Interviewer: The target is a Pseudomonas acyl-CoA thioesterase: MPDVGGPHIYPVLVLDHNAPPCAHNFEFRPAGGALPFSGAAIPELIVWARHVDAEGVDATVALIALADCVPPGVSACFDTPALFSTVSWAFDLPNPSTVGGWFLIRTFSLKAGNGYSFQSLDVWDESGAQVLTGRQTVAIFI

The starting nanobody, numbered sequentially, is: DVQLVESGGGLVQPGGSLRLSCAASESIASIYVLAWYRQGPGEQRELVAVILISGGLSYADSVKGRFTISRDNAKNMVYLLMSNLRPEDTAVYYCNRNNNGPWGQGTQVTVSS

In silico complex, binder last:
């Protein structure tokens, strides 16, 4: 688990017209790595995330939806907005999750090129237990 | 690379105000995100305030209502107006477009009675 402060000390990630529609279901707070579209050298995001309202949603479904909506690590390296789509995703759920609360999510691009990013995606709950770990292939549309 | 130079820090009593400035070496008009960070004694550098090219703003909860980030694209300046300062705001303050550097020297803000 990345060594960061609690979620409430960080600013909310501002969503503008470039954000995907699903992003409005979640609150993200950048805690480490870089900001999306900041022109950074390292393709890493570390964000606290929570559902705005997931009442009545299965805990596993809620976690997967939350993790799928987080910006990919490669977004940090662009100077201007780009669009992304998950092409494939393989993950494990090593510990159970609940619907409420904050999750720390790390996306890190292991390799990118020719319109794709291959990345790691890891999720921890507030106790530091890892609730999701996986790899994604993400298509990049500019 | 855009170079960003921070200034305006100093020693201030609790409840006081300071305005930090960040001068850019190049035009900031096309820079999508600009931010202020701070690093307190023995702490990690942390994001404090963000301003997007669209004008969108966000603040850390600990400074919301007390700090105001702004950008003046015509002057290539980013500002942080800090009011009602607390001892917990003591830190070196940096402006940057991202968390990875390069970092300037920063400007020290010390809040002490």
């Amino acid at each position: 688990m990345p060594d960061v402060g609690g979620p409430h000390i960080y600013p909310v990630l501002v969503l503008d017209h470039n954000a995907p529609p699903c992003a409005h279901n979640f609150e993200f707070r950048p805690a480490g790595g870089a900001l999306p579209f900041s022109g950074a050298a390292i393709p890493e995001l570390i964000v606290w995330a929570r559902h705005v309202d997931a009442e009545g949603v299965d805990a596993t479904v809620a976690l997967i939806a939350l993790a799928d909506c987080v910006p990919p690590g490669v977004s940090a390296c662009f100077d201007t907005p780009a669009l992304f789509s998950t092409v494939s995703w393989a993950f494990d759920l090593p510990n159970p999750s609940t619907v409420g609360g904050w999750f720390l999510i790390r996306t890190f691009s292991l390799k990118a090129g020719n319109g794709y990013s291959f990345q790691s995606l890891d999720v921890w709950d507030e106790s530091g237990a890892q609730v999701l770990t996986g790899r994604q292939t993400v298509a990049i549309f500019i | 690379d855009v170079q960003l130079v921070e200034s305006g820090g100093g020693l201030v009593q609790p409840g006081g105000s300071l305005r930090l400035s960040c001068a850019a070496s190049e035009s900031i008009a096309s820079i999508y995100v600009l931010a202020w960070y701070r690093q307190g004694p023995g702490e990690q550098r942390e994001l404090v305030a963000v301003i997007l090219i669209s004008g969108g703003l966000s603040y850390a909860d600990s400074v919301k209502g007390r700090f105001t980030i702004s950008r003046d694209n015509a002057k290539n300046m980013v500002y942080l107006l800090m009011s009602n300062l607390r001892p917990e705001d003591t830190a070196v303050y940096y402006c940057n477009r991202n968390n990875n550097g390069p970092w300037g020297q920063g400007t020290q803000v010390t809040v002490s009675s």

Designer: All structures and outcomes here come from computational prediction, not experimental measurement.

Interviewer: Round one changes the binder's V to Y at position 33, in CDR1. Is predicted binding more or less avid than at the start?

Designer: Less avid. The valine rests against target S38, while the tyrosine variant finds no reliable placement. The larger ring may not fit, so the starting design remains the running best.

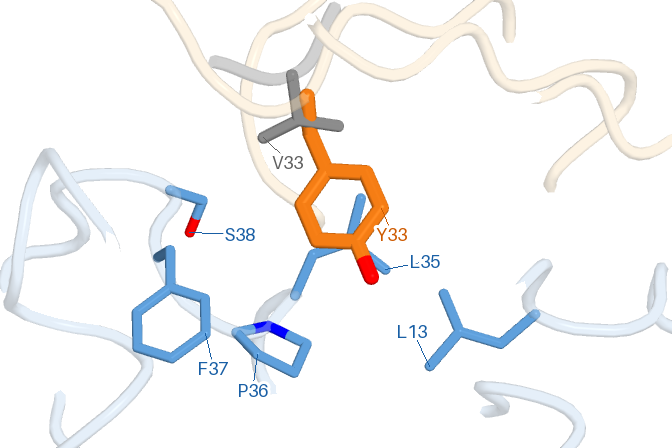
V to Y at position 33 near target L35 and S38, with the old side chain gray, the new one orange and target residues blue. Only one of the repeated predictions is pictured each time, with dashes for its possible hydrogen bonds; the description keeps to bonds found in a majority of the models.

Interviewer: Does Y to H at position 32, next door, make the modelled binder stickier?

Designer: No, far less sticky. Binder Y32 hydrogen-bonds to target D16 and lies against F37 and P81. Histidine gives no dependable pose, perhaps because its shorter ring cannot do both jobs.

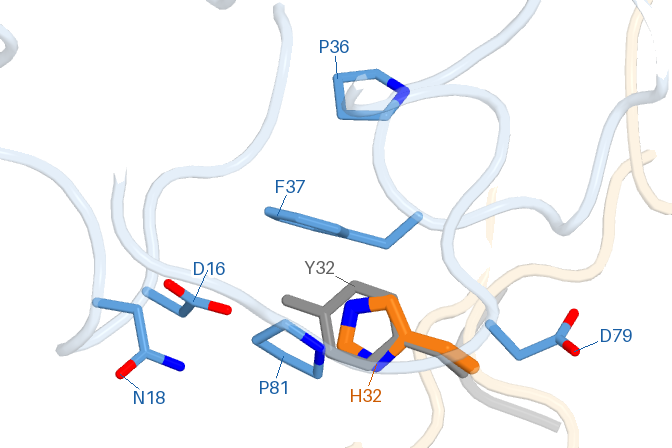
Y to H at position 32, with target D16, F37 and P81.

Interviewer: Is predicted binding diminished by L to N at position 52, in CDR2?

Designer: Yes, diminished. Leucine makes a hydrophobic contact with target V14, which a polar amide probably replaces poorly. The variant's position on the target is uncertain.

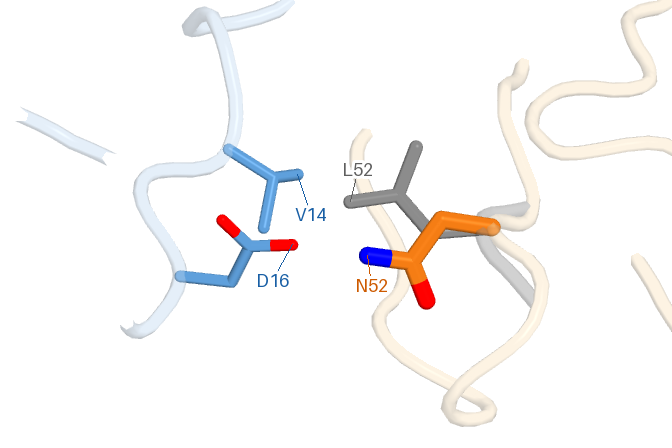
L to N at position 52, overlaid on the earlier pose, with target V14 and D16.

Interviewer: How avid is predicted binding with S to W at position 58, also in CDR2?

Designer: Less avid. Serine hydrogen-bonds to the backbone of target V12. Tryptophan yields no convincing pose, and is probably too bulky so near the target's main chain.

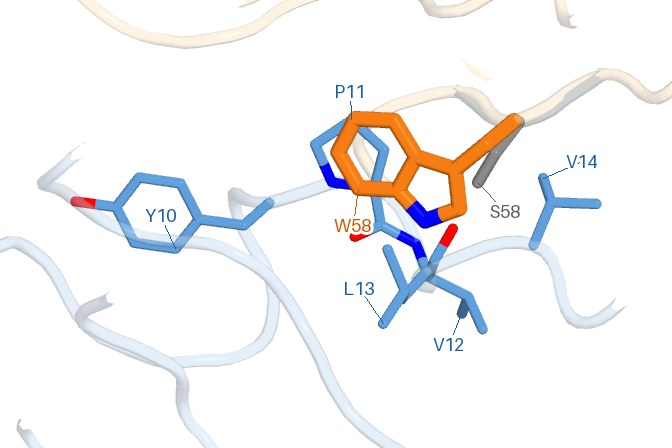
S to W at position 58, overlaid on the earlier pose, with target P11, V12 and L13.

Interviewer: Does N to Q at position 99, in CDR3, make it stickier?

Designer: Yes, stickier in the prediction, and this becomes the running best. Asparagine touches target G33 and hydrogen-bonds to its backbone, whereas glutamine only grazes A31 through A34. However, binder N100 gains a hydrogen bond to the backbone of target I42, so the benefit may come from the loop settling differently.

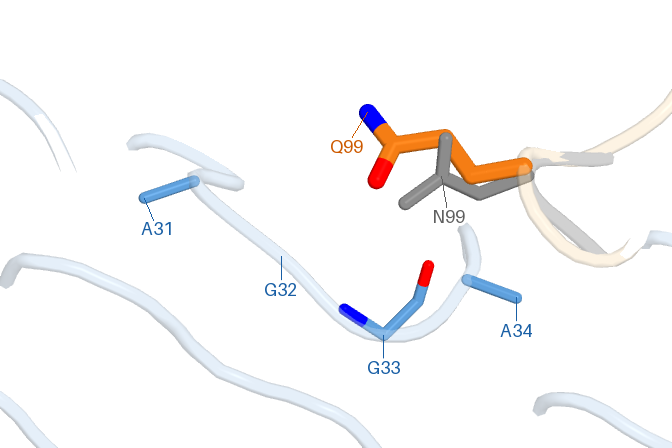
N to Q at position 99, with target A31 through A34.

Interviewer: Is binding diminished by Y to M at position 59, in CDR2, together with N to Q at position 100, in CDR3?

Designer: No, predicted binding is enhanced, and both mutations carry forward. Either residue at 59 just brushes target P11. At 100, glutamine keeps the contact with target I42 and the backbone hydrogen bonds to A41 and I42, while trading A40 for A34. This round cannot apportion the credit.

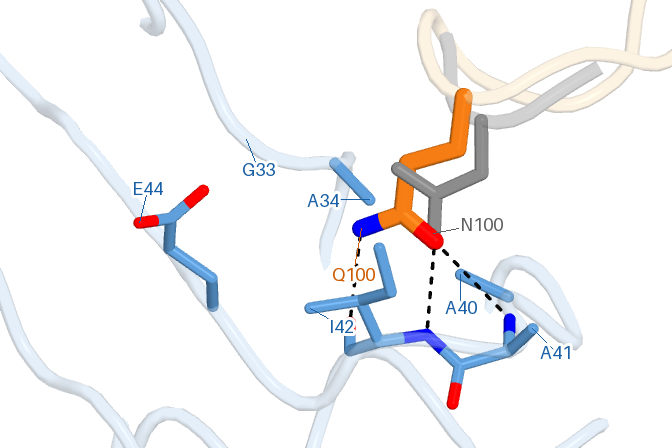
N to Q at position 100, with target A34, A40, A41 and I42.

Interviewer: With Y to M at position 32, is binding more or less avid than the running best?

Designer: Far less avid, by prediction, with no trustworthy pose. Methionine is hydrophobic, but lacks tyrosine's hydroxyl for target D16 and its flat ring for F37 and P81. Together with histidine, it suggests that both features matter.

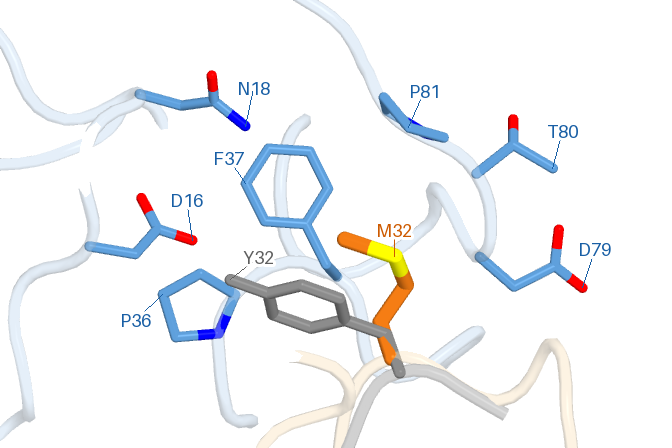
Y to M at position 32, with target D16, F37 and P81.

Interviewer: Does R to Y at position 97, in CDR3, make the modelled binder stickier?

Designer: No, much less sticky. Arginine forms a salt bridge with target D79, which neutral tyrosine cannot do. That loss may be why no clear pose emerges.

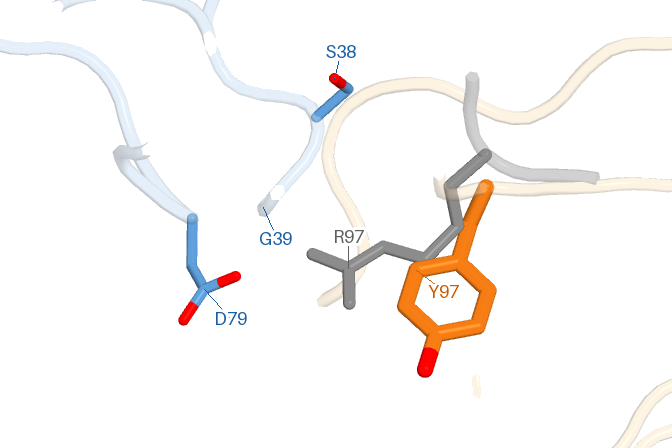
R to Y at position 97, overlaid on the earlier pose, with target S38 and D79.

Interviewer: Is predicted binding diminished by S to Y at position 58?

Designer: Yes, greatly, and the pose is unresolved. Tyrosine keeps a hydroxyl, but presumably holds it too far out to copy serine's bond to the target's V12 backbone. Like tryptophan, it may crowd the site.

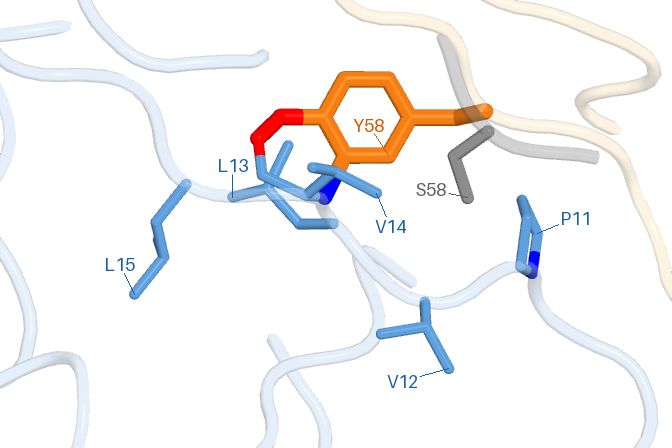
S to Y at position 58, with target V12, L13 and V14.

Interviewer: How avid is predicted binding with A to P at position 35, in CDR1, plus R to K at position 97?

Designer: Far less avid, without a credible pose. Binder A35 only skims target L35, but proline could distort the nanobody's backbone. Lysine keeps the positive charge, yet may not match arginine's reach to target D79. Either mutation could be responsible.

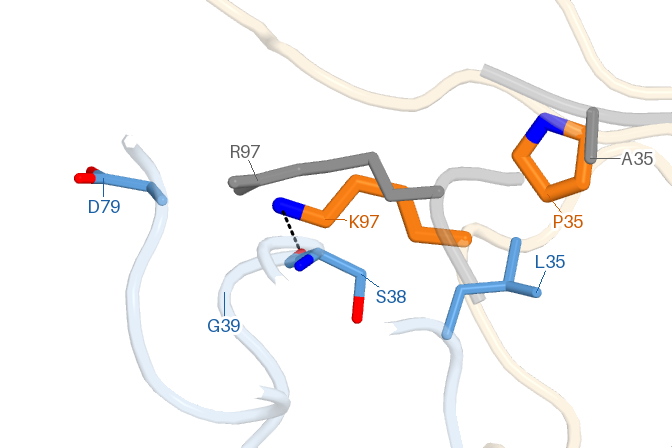
A to P at position 35 and R to K at position 97, with target L35, S38 and D79.

Interviewer: Does going back from Q to N at position 100 make it stickier?

Designer: No, about equally sticky in the prediction, so glutamine stays. Asparagine still touches target I42, but loses the A34 contact and the backbone hydrogen bonds to A41 and I42. Those seem dispensable, hinting that binder M59 contributed to the earlier gain, although its contacts don't show how.

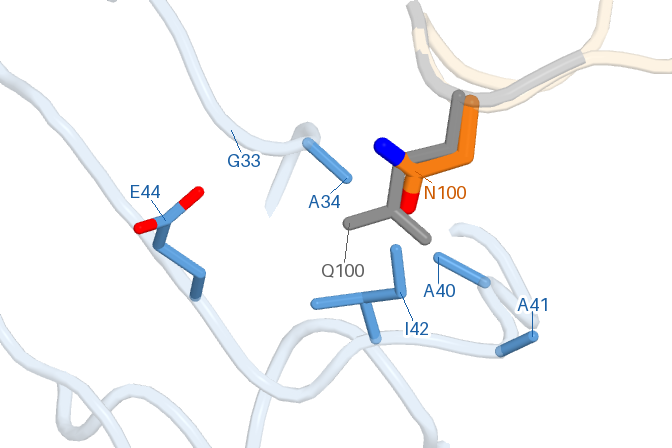
Q to N at position 100, with target A34, A41 and I42.

Interviewer: Is binding diminished by I to L at position 53, in CDR2?

Designer: No, predicted binding is enhanced, making this the running best. Neither residue touches the target consistently, but neighbouring binder S54 gains a hydrogen bond to target D16. Moving the side chain's branch away from the backbone may let the loop adjust.

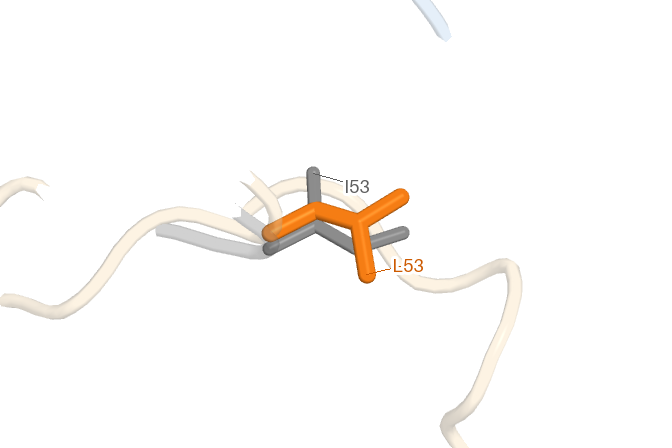
I to L at position 53, with no target residue close enough to draw.

Interviewer: What about S to W at position 58 with R to L at position 97: more or less avid?

Designer: Predicted binding is far less avid, and the placement is unreliable. The pair removes serine's bond to the target's V12 backbone, along with arginine's bond to the S38 backbone and its salt bridge to D79. Tryptophan already hurt alone, so leucine's share is unknown.

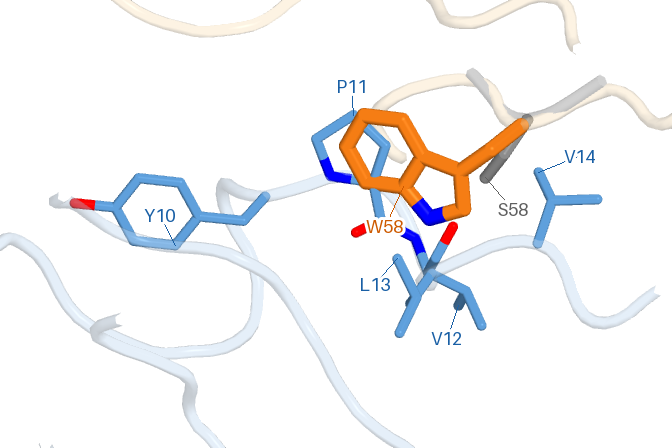
S to W at position 58, overlaid on the earlier pose, with target P11, V12 and L13.

Interviewer: Does G to N at position 56, in CDR2, make the modelled binder stickier?

Designer: No, far less sticky, with no settled pose. Glycine hardly meets target V14, so contacts don't explain this. The loop may need glycine's flexibility, or lack room for a side chain.

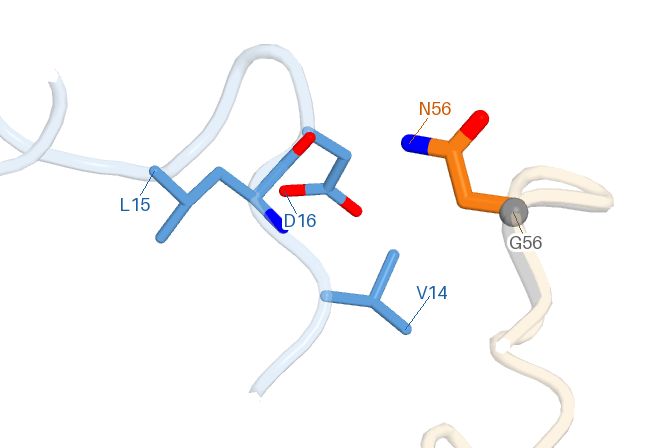
G to N at position 56, overlaid on the earlier pose, with target V14, L15 and D16.

Interviewer: Is predicted binding diminished by V to P at position 33?

Designer: Yes, sharply. Valine now nestles against target L35 and S38, while the proline variant cannot be placed with confidence. Proline is compact but constrains the backbone, so, given tyrosine's result, both size and loop shape probably matter.

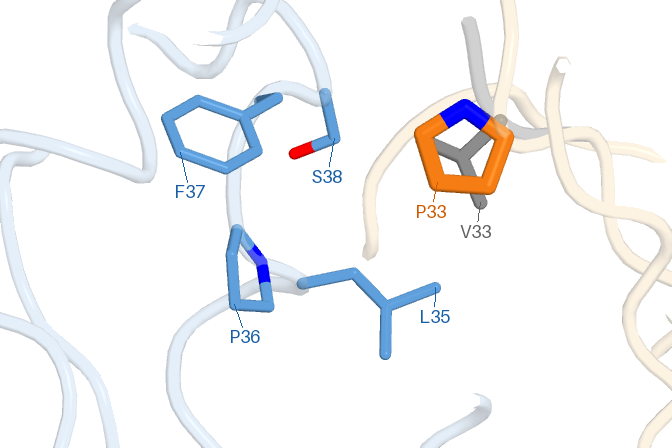
V to P at position 33, overlaid on the earlier pose, with target L35 and S38.

Interviewer: How avid is predicted binding with R to M at position 97?

Designer: Far less avid, and the pose is again doubtful. Methionine is long and flexible, but offers no charge for target D79 and no side-chain donor for the S38 backbone. Length alone appears insufficient.

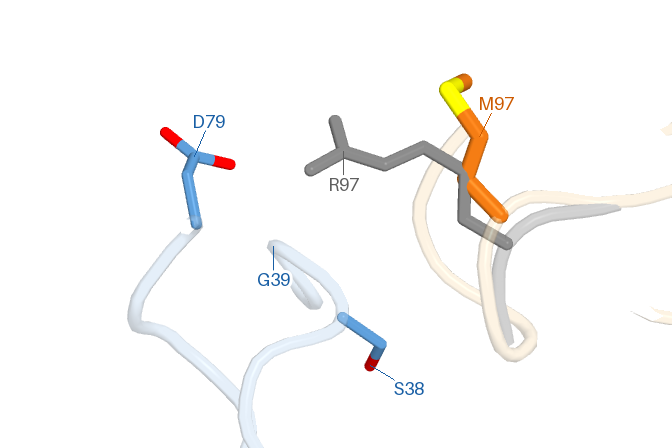
R to M at position 97, overlaid on the earlier pose, with target S38 and D79.

Interviewer: Does R to N at position 97 with Q to H at position 99, both in CDR3, make it stickier?

Designer: No, far less sticky in the prediction. Asparagine keeps the bond to the target's S38 backbone but loses the D79 salt bridge. Histidine extends glutamine's contact with target G32 to G33 and A34. Meanwhile, binder V50 loses target L35, and binder N98 loses both its A34 contact and its S38 backbone bond. The missing salt bridge fits earlier rounds, but histidine may share the blame.

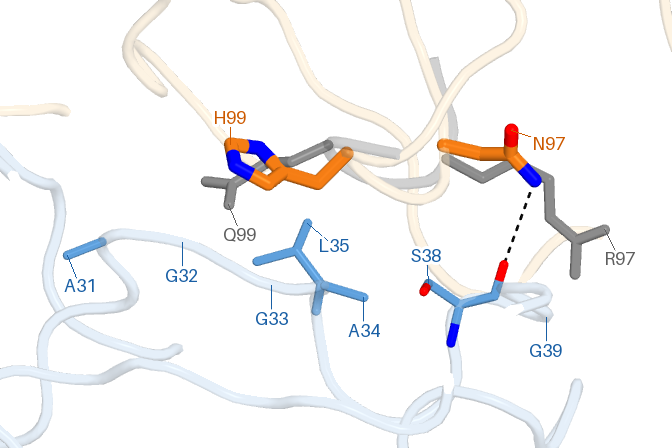
R to N at position 97 and Q to H at position 99, with target G32, G33, A34 and S38.

Interviewer: Which design comes out best overall?

Designer: The one carrying I to L at position 53, Y to M at position 59, N to Q at position 99 and N to Q at position 100. It is predicted to bind far better than the start, with moderate confidence in its interface: DVQLVESGGGLVQPGGSLRLSCAASESIASIYVLAWYRQGPGEQRELVAVILLSGGLSMADSVKGRFTISRDNAKNMVYLLMSNLRPEDTAVYYCNRNQQGPWGQGTQVTVSS

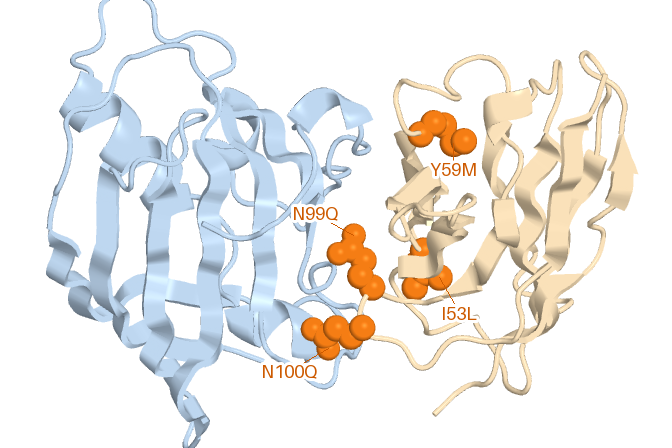
The whole final complex, with the target pale blue, the binder pale orange and side chains that differ from the start as orange spheres.

Interviewer: What does this target want from a binder?

Designer: The predictions favor a binder that combines hydrogen bonds to the target's loops with a few well-fitted side chains. On the binder, that means tyrosine at 32 for target D16, F37 and P81, and arginine at 97 for D79 and the S38 backbone. It also means compact valine at 33 against L35 and S38, hydrophobic leucine at 52 against V14, small serine at 58 for the V12 backbone, and glycine at 56.

Binder S54 adds a bond to target D16. Binder N98 bonds to target S38, binder D61 pairs with R29, and binder L47, V50 and A60 cover P11 and L35, though none of these is mutated here. The gains come from modest substitutions beside the key positions, and either amide serves at 100. The predictions argue against large rings at 33 or 58, proline at 33, a polar amide at 52, and replacing the binder's Y32, G56 or R97.